User: The target is a type II toxin-antitoxin system VapC family toxin from unclassified Nitrosomonas.

Target sequence: MNITADTNVLVRACVQDDAQQAQLAADMLRKARRIAVSSTTLCEFVWVLKRAYQYTDADIAKAIRLLIHSKNVVCDMPAIELGLAVFEQGGDFADGIIAFSGVSLGAAEFVSFDKRAVNTLKAQRKKARLLGQK

Starting minibinder: MSLDERMEKAIEEFKKFIDEGDDTEEAWKEFVRLASSLRPYLSPKIRSRFGILVLFYILKFPD

The two are predicted to dock like this:
Amino acid sequence: MNITADTNVLVRACVQDDAQQAQLAADMLRKARRIAVSSTTLCEFVWVLKRAYQYTDADIAKAIRLLIHSKNVVCDMPAIELGLAVFEQGGDFADGIIAFSGVSLGAAEFVSFDKRAVNTLKAQRKKARLLGQK
Amino acid sequence: MSLDERMEKAIEEFKKFIDEGDDTEEAWKEFVRLASSLRPYLSPKIRSRFGILVLFYILKFPD
């Protein structure tokens, strides 16, 4: 059976703070032949683990790498790799996803008011522009 | 030694099993069960490390 895992399924399986839901999530992930994990699901997963559960950035990056390197998980590897690169430089995982998605849609440049977002993308050799600075 | 410190040490010791390829499904089940019983008493930092190992176990041993 092929499924899409939403954020809460991944969170319950990982965090184990609700025994019944954790077991149901784990059973589904183990039973599925293919698990689609979208980039937007991963953005939310990162945010929830960091803000709601105080996971360290290092452990969050490990969780993402475990997911995307699993044989039965299907995801947008190039987008997630840029998200991870930004995240490991102290940026926001979602900014890497946003920038990659923009390039896939034909954008030449990422634009933002957030200096950290621009700087972490430039460090990954991506074209980025900070607004409000002339 | 605090419960956090004991769990952290147990995690590092189990990682050696993983590195050496000795981490059978039975070994994983036992480690996850014991660690889960301690989860409510652990700090968020140690809980995050435990959660990563549980995710690894689930993904390593599909049905």
């Amino acid at each position: 059976m092929n499924i899409t895992a939403d954020t809460n399924v991944l969170v319950r399986a990982c965090v184990q703070d609700d025994a019944q839901q954790a077991q149901l999530a784990a059973d589904m992930l183990r039973k599925a032949r293919r698990i689609a994990v979208s980039s937007t699901t991963l953005c939310e997963f990162v945010w929830v683990l960091k803000r709601a559960y105080q996971y360290t950035d290092a452990d969050i990056a490990k969780a993402i790498r475990l997911l995307i390197h699993s044989k039965n998980v299907v995801c947008d590897m190039p987008a997630i790799e840029l998200g991870l690169a930004v995240f490991e430089q102290g940026g926001d995982f979602a900014d890497g996803i946003i920038a990659f998605s923009g390039v896939s849609l034909g954008a030449a440049e990422f634009v933002s008011f957030d200096k950290r977002a621009v700087n972490t993308l430039k460090a990954q050799r991506k074209k980025a522009r900070l607004l409000g600075q002339k | 030694m605090s419960l956090d410190e004991r769990m952290e040490k147990a995690i590092e010791e189990f990682k050696k099993f993983i590195d050496e390829g000795d981490d059978t499904e039975e070994a994983w089940k036992e480690f996850v069960r014991l660690a889960s019983s301690l989860r409510p008493y652990l700090s968020p930092k140690i809980r995050s490390r435990f959660g990563i190992l549980v995710l690894f176990y689930i993904l390593k041993f599909p049905d």

Reply: All structures and binding effects discussed here are computed predictions, not measurements.

User: Binder S48 touches target Y55 and hydrogen-bonds to D59, while binder D63 makes a salt bridge and a backbone hydrogen bond with target R30. Does S48V+D63R tend to improve or spoil binding?

Reply: It is predicted to do neither, so the starting design remains the incumbent. V48 loses the hydrogen bond. R63 keeps its backbone bond and pairs with target D27, but sits near the like-charged R30, so gains and losses may cancel.

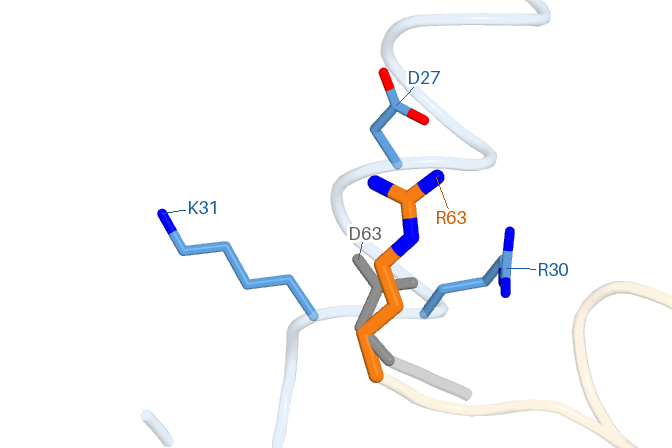
D63R beside target D27, R30 and K31, with the old side chain gray, the new one orange and target residues blue. Throughout, dashed lines are the polar contacts of just the one model drawn; the description keeps to bonds found in a majority of the models.

User: Binder R49 and Y57 only graze target D59 and R30, respectively. How would R49P+Y57D change engagement?

Reply: It weakens predicted engagement, and no reliable bound arrangement emerges. Proline may disrupt the binder's third helix, though this step cannot separate the mutations.

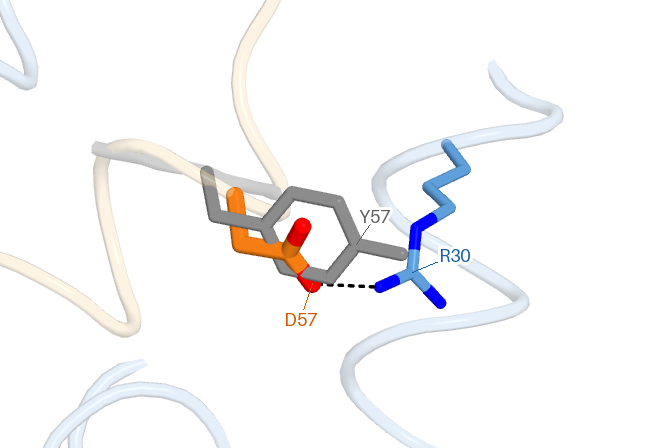
Y57D beside target R30.

User: Binder R39 hydrogen-bonds to the backbone of target V15, and binder I58 nestles among target A13, A26, L29 and R30. Does R39E+I58K strengthen binding?

Reply: No, predicted binding gets far weaker, with no convincing complex. Either reversing the charge at 39 or putting lysine into a largely nonpolar patch could be responsible.

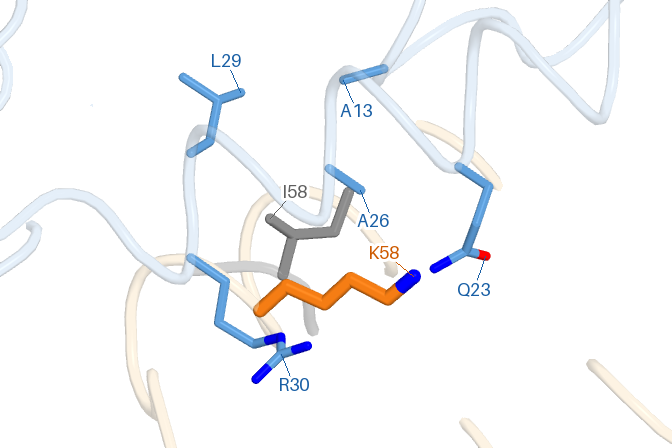
I58K with target A13, Q23, A26, L29 and R30.

User: Binder R47, in helix 3, just brushes target Y55. With R47M, would the binder hold on more firmly?

Reply: No, less firmly in the prediction, and its placement becomes uncertain. Arginine's slight contact does not explain the loss.

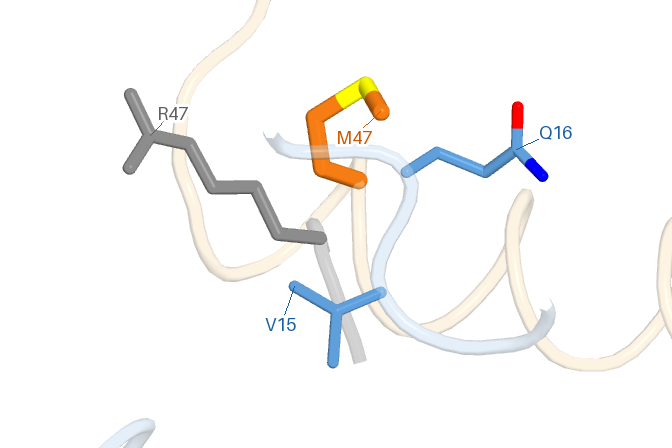
R47M with target V15 and Q16.

User: Binder V54, also in helix 3, rests against target Q16. Does V54Q improve or spoil binding?

Reply: Seemingly neither, as modelled, so valine stays. Glutamine lies against Q16 too, suggesting this spot tolerates some polarity.

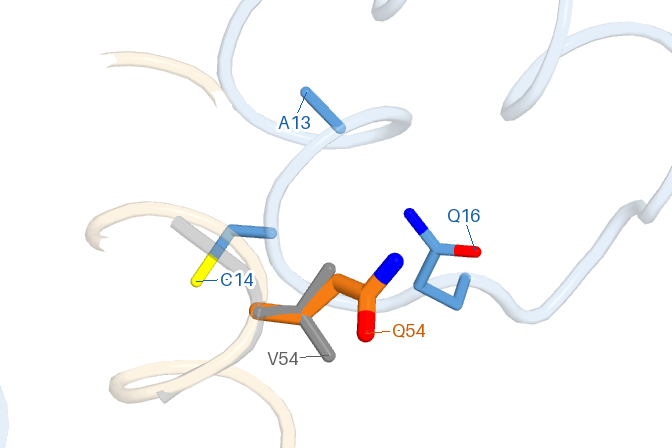
V54Q with target A13, C14 and Q16.

User: P62, in the binder's tail, hardly reaches target R30. What does P62W do to engagement?

Reply: Computed engagement is about unchanged, so proline stays. Tryptophan meets target R30, R33 and N72 and hydrogen-bonds to the A32 backbone. Binder D63 loses its salt bridge, however, which may offset the added contact.

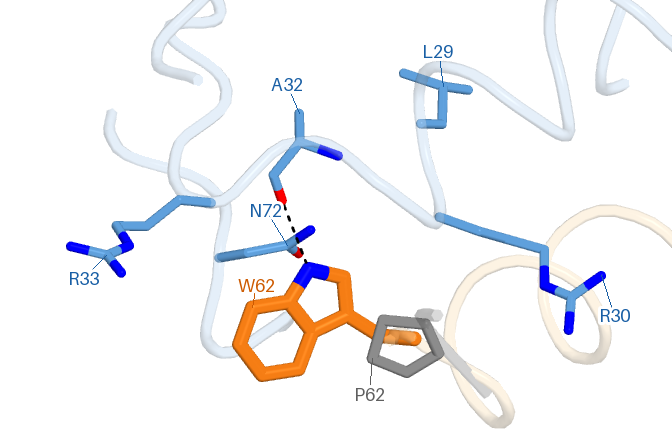
P62W with target L29, R30, A32, R33 and N72.

User: Binder K15, in helix 1, has no lasting target contact, and P44, in helix 3, leans on target Q54. Does K15I+P44H strengthen binding?

Reply: Yes, predicted binding strengthens, and this becomes the incumbent. H44 hydrogen-bonds to the backbone of target Y53 and Q54, although the salt bridge from binder E25 to target R30 disappears. Histidine offers a donor that proline lacks, and I15 still makes no steady contact, so H44 is the likelier contributor, though it is not tested alone.

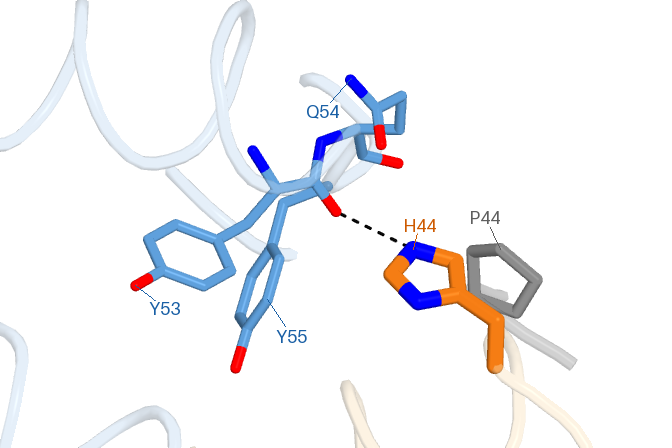
P44H with target Y53, Q54 and Y55.

User: Binder R39, in helix 2, now hydrogen-bonds to the backbone of target V15 and Q16. Would R39M give a firmer hold?

Reply: No, a looser one is expected. Methionine only skims those residues, and the loss probably reflects its side chain's inability to donate hydrogen bonds to backbone carbonyls.

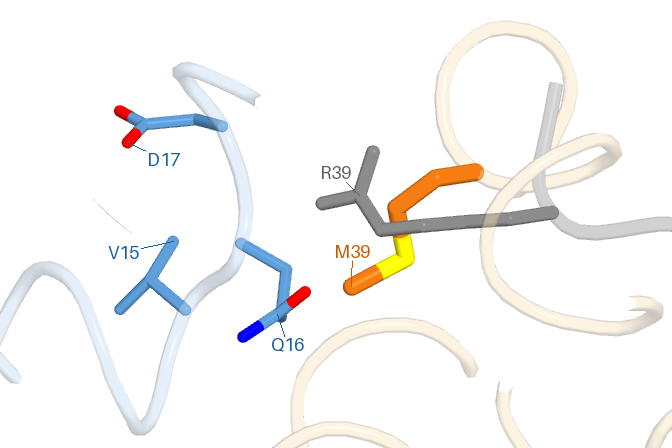
R39M with target V15, Q16 and D17.

User: Binder V54 touches target Q16, and binder L59 sits against target L67 and S70. Does V54H+L59Y tend to help or harm binding?

Reply: It harms predicted binding severely, leaving no dependable docking. The larger rings may crowd the contact face of helix 3, but their separate effects are unknown.

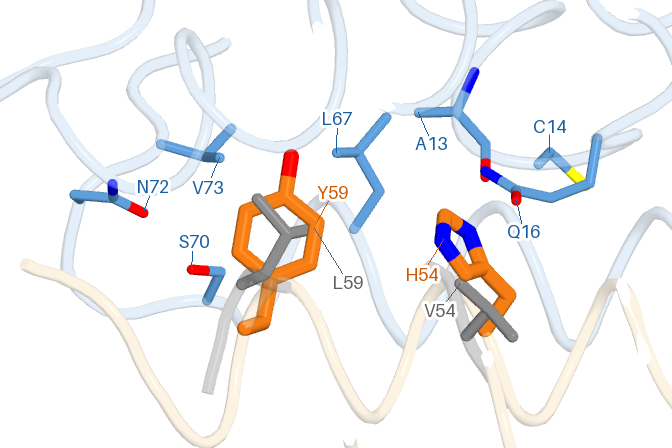
V54H+L59Y with target A13, C14, Q16, L67, S70, N72 and V73.

User: Binder R39 bonds to target V15 and Q16, and binder S48 touches target Y55. How would R39Q+S48F alter engagement?

Reply: Modelled engagement is far weaker, with no trustworthy arrangement to inspect. Glutamine may fall short of arginine's backbone partners, and phenylalanine may be too bulky at 48.

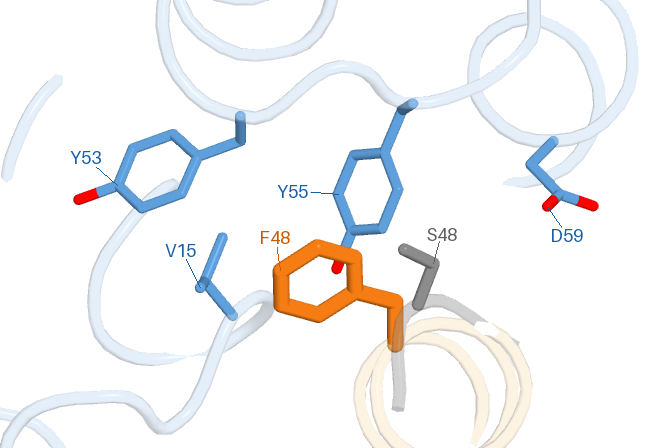
S48F with target V15, Y53, Y55 and D59.

User: Binder E8, in helix 1, makes no regular contact, while L55, in helix 3, meets target C14 and L67. Does E8L+L55W strengthen binding?

Reply: No, it is predicted to get far weaker, and the binder finds no clear position. Tryptophan plausibly overfills leucine's space, though E8L could contribute.

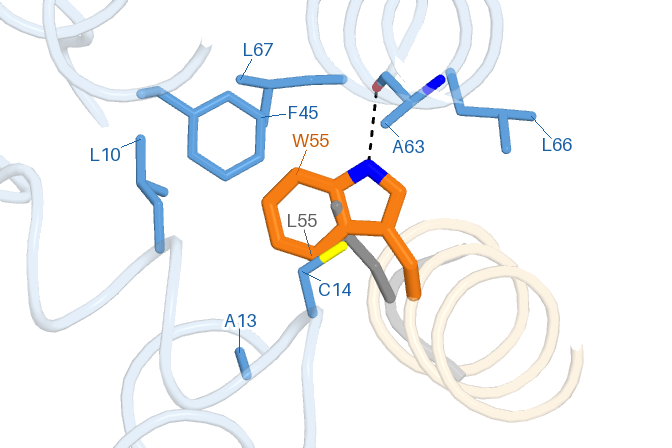
L55W with target L10, A13, C14, F45, A63, L66 and L67.

User: Binder G51, in helix 3, grazes target A13, C14 and Y55, and binder D63 bonds to the backbone of target R30. Would G51L+D63Q grip more firmly?

Reply: No, the computed grip is weaker. L51 presses against target C14, V15 and Y55, and Q63 keeps the backbone bond, but binder H44 loses its hydrogen bonds. Added bulk at 51 may nudge the helix out of place.

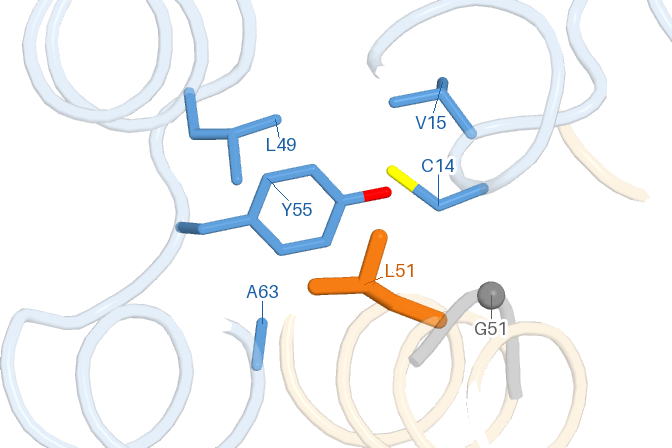
G51L with target C14, V15, L49, Y55 and A63.

User: Binder F56, in helix 3, lies against target L66. Does F56W improve or spoil binding?

Reply: Neither, by prediction, so phenylalanine stays. Tryptophan also meets L66, and its larger ring apparently finds nothing more. Elsewhere, binder H44 loses its backbone bonds while R39 gains contact with target D17.

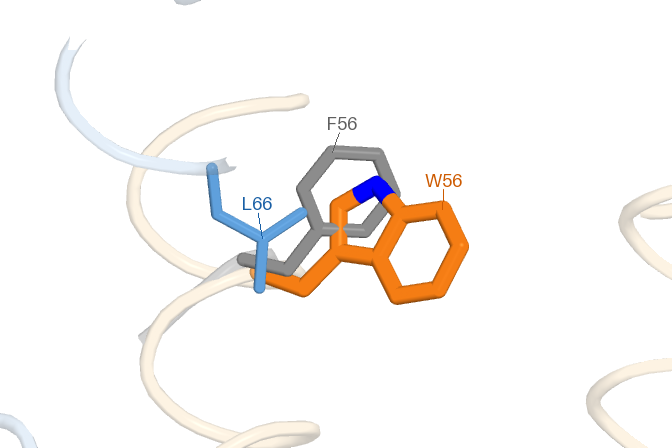
F56W beside target L66.

User: The binder's terminal D63 rests on target R30 and bonds to it backbone to backbone. How would D63L change engagement?

Reply: It greatly strengthens predicted engagement and joins the incumbent. Leucine keeps those contacts and adds target K31, while binder E25 regains its salt bridge with target R30. Leucine's shape may suit the hydrocarbon stems of these two basic residues.

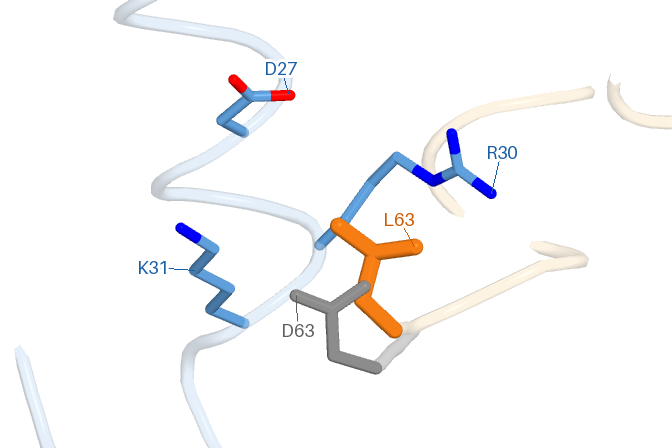
D63L with target D27, R30 and K31.

User: Binder L63 now lies along target R30 and K31. Does L63V strengthen binding?

Reply: No, modelled binding gets far weaker. Valine keeps the same partners and backbone bond, so the contacts do not explain the drop. Leucine's reach or branching may matter more than being nonpolar alone.

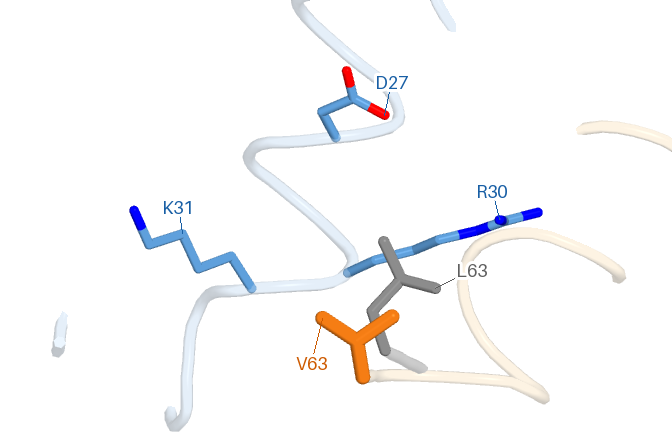
L63V with target D27, R30 and K31.

User: Binder W28, in helix 2, has no consistent contact. Binder S48 touches target Y55 and hydrogen-bonds to D59 and the T56 backbone. Would W28Y+S48V hold more firmly?

Reply: Yes, the predicted hold is firmer, and both mutations enter the incumbent. Y28 brushes target A26 and R30, V48 fits against target Y55 and D59 without serine's hydrogen bonds, and binder R39 and H44 regain bonds to the backbone of target Q16 and Q54, respectively. The binder may seat better, but neither mutation can take sole credit.

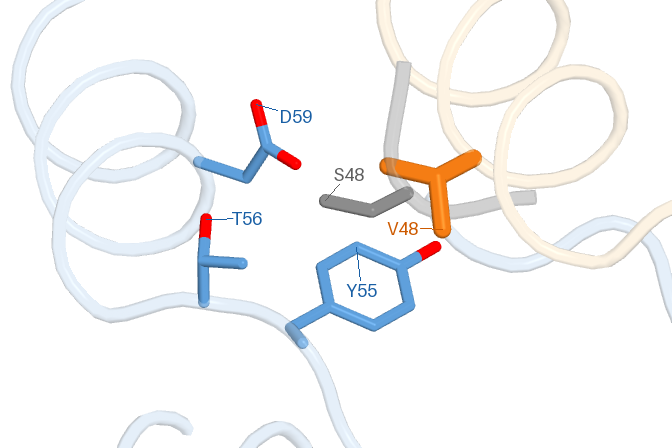
S48V with target Y55, T56 and D59.

User: Binder L55 contacts target C14, A63 and L66, and binder F56 shares L66. Does L55W+F56K tend to improve or spoil binding?

Reply: It spoils predicted binding badly. W55 reaches further, adding target L10, A13, F45 and L67 and a hydrogen bond to the A63 backbone, while K56 still touches target L66. Strain from the large ring would fit both steps containing L55W, though a charge beside L66 could also hurt.

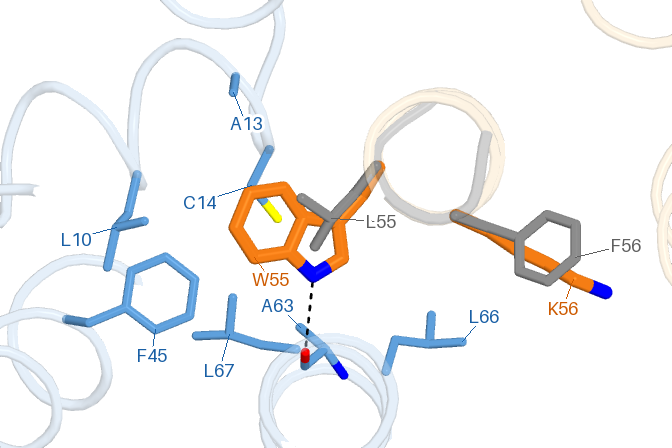
L55W+F56K with target L10, A13, C14, F45, A63, L66 and L67.

User: Which design comes out best overall?

Reply: The one carrying K15I+W28Y+P44H+S48V+D63L, which has a confidently modelled interface and is predicted to bind far better than the start.

Its sequence: MSLDERMEKAIEEFIKFIDEGDDTEEAYKEFVRLASSLRPYLSHKIRVRFGILVLFYILKFPL

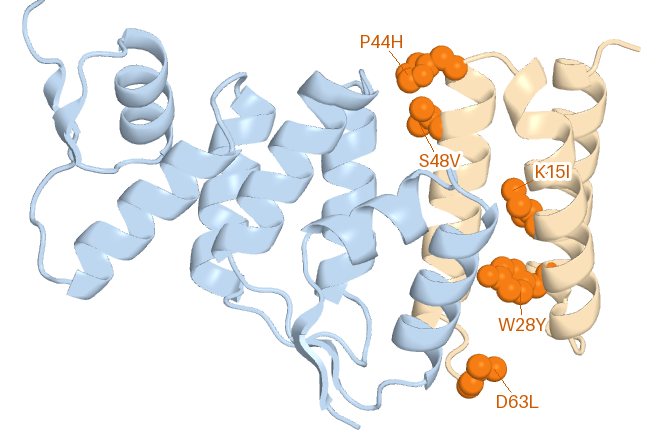
The final complex, with the target pale blue, the binder pale orange and side chains that differ from the start as orange spheres.

User: What does this target want from a binder?

Reply: The predictions favor a mostly nonpolar face on helix 3: binder L55 against target C14, A63 and L66, F56 against target L66, I58 against target A26, L29 and R30, and L59 against target L66, L67 and S70. A compact residue such as valine suits binder position 48.

Around that face, they favor hydrogen-bond donors that reach the target backbone: arginine at 39 for V15 and Q16, and probably histidine at 44 for Q54. The clearest single gain is leucine at 63, along target R30 and K31, where valine is no substitute.

They disfavor methionine in place of binder R39 or R47. Paired mutations also caution, less conclusively, against extra bulk at 48, 51, 55 or 59, lysine at 56 or 58, and proline in the middle of helix 3. Extra contacts alone do not ensure better predicted binding, and side chains sized to the available space appear to matter more.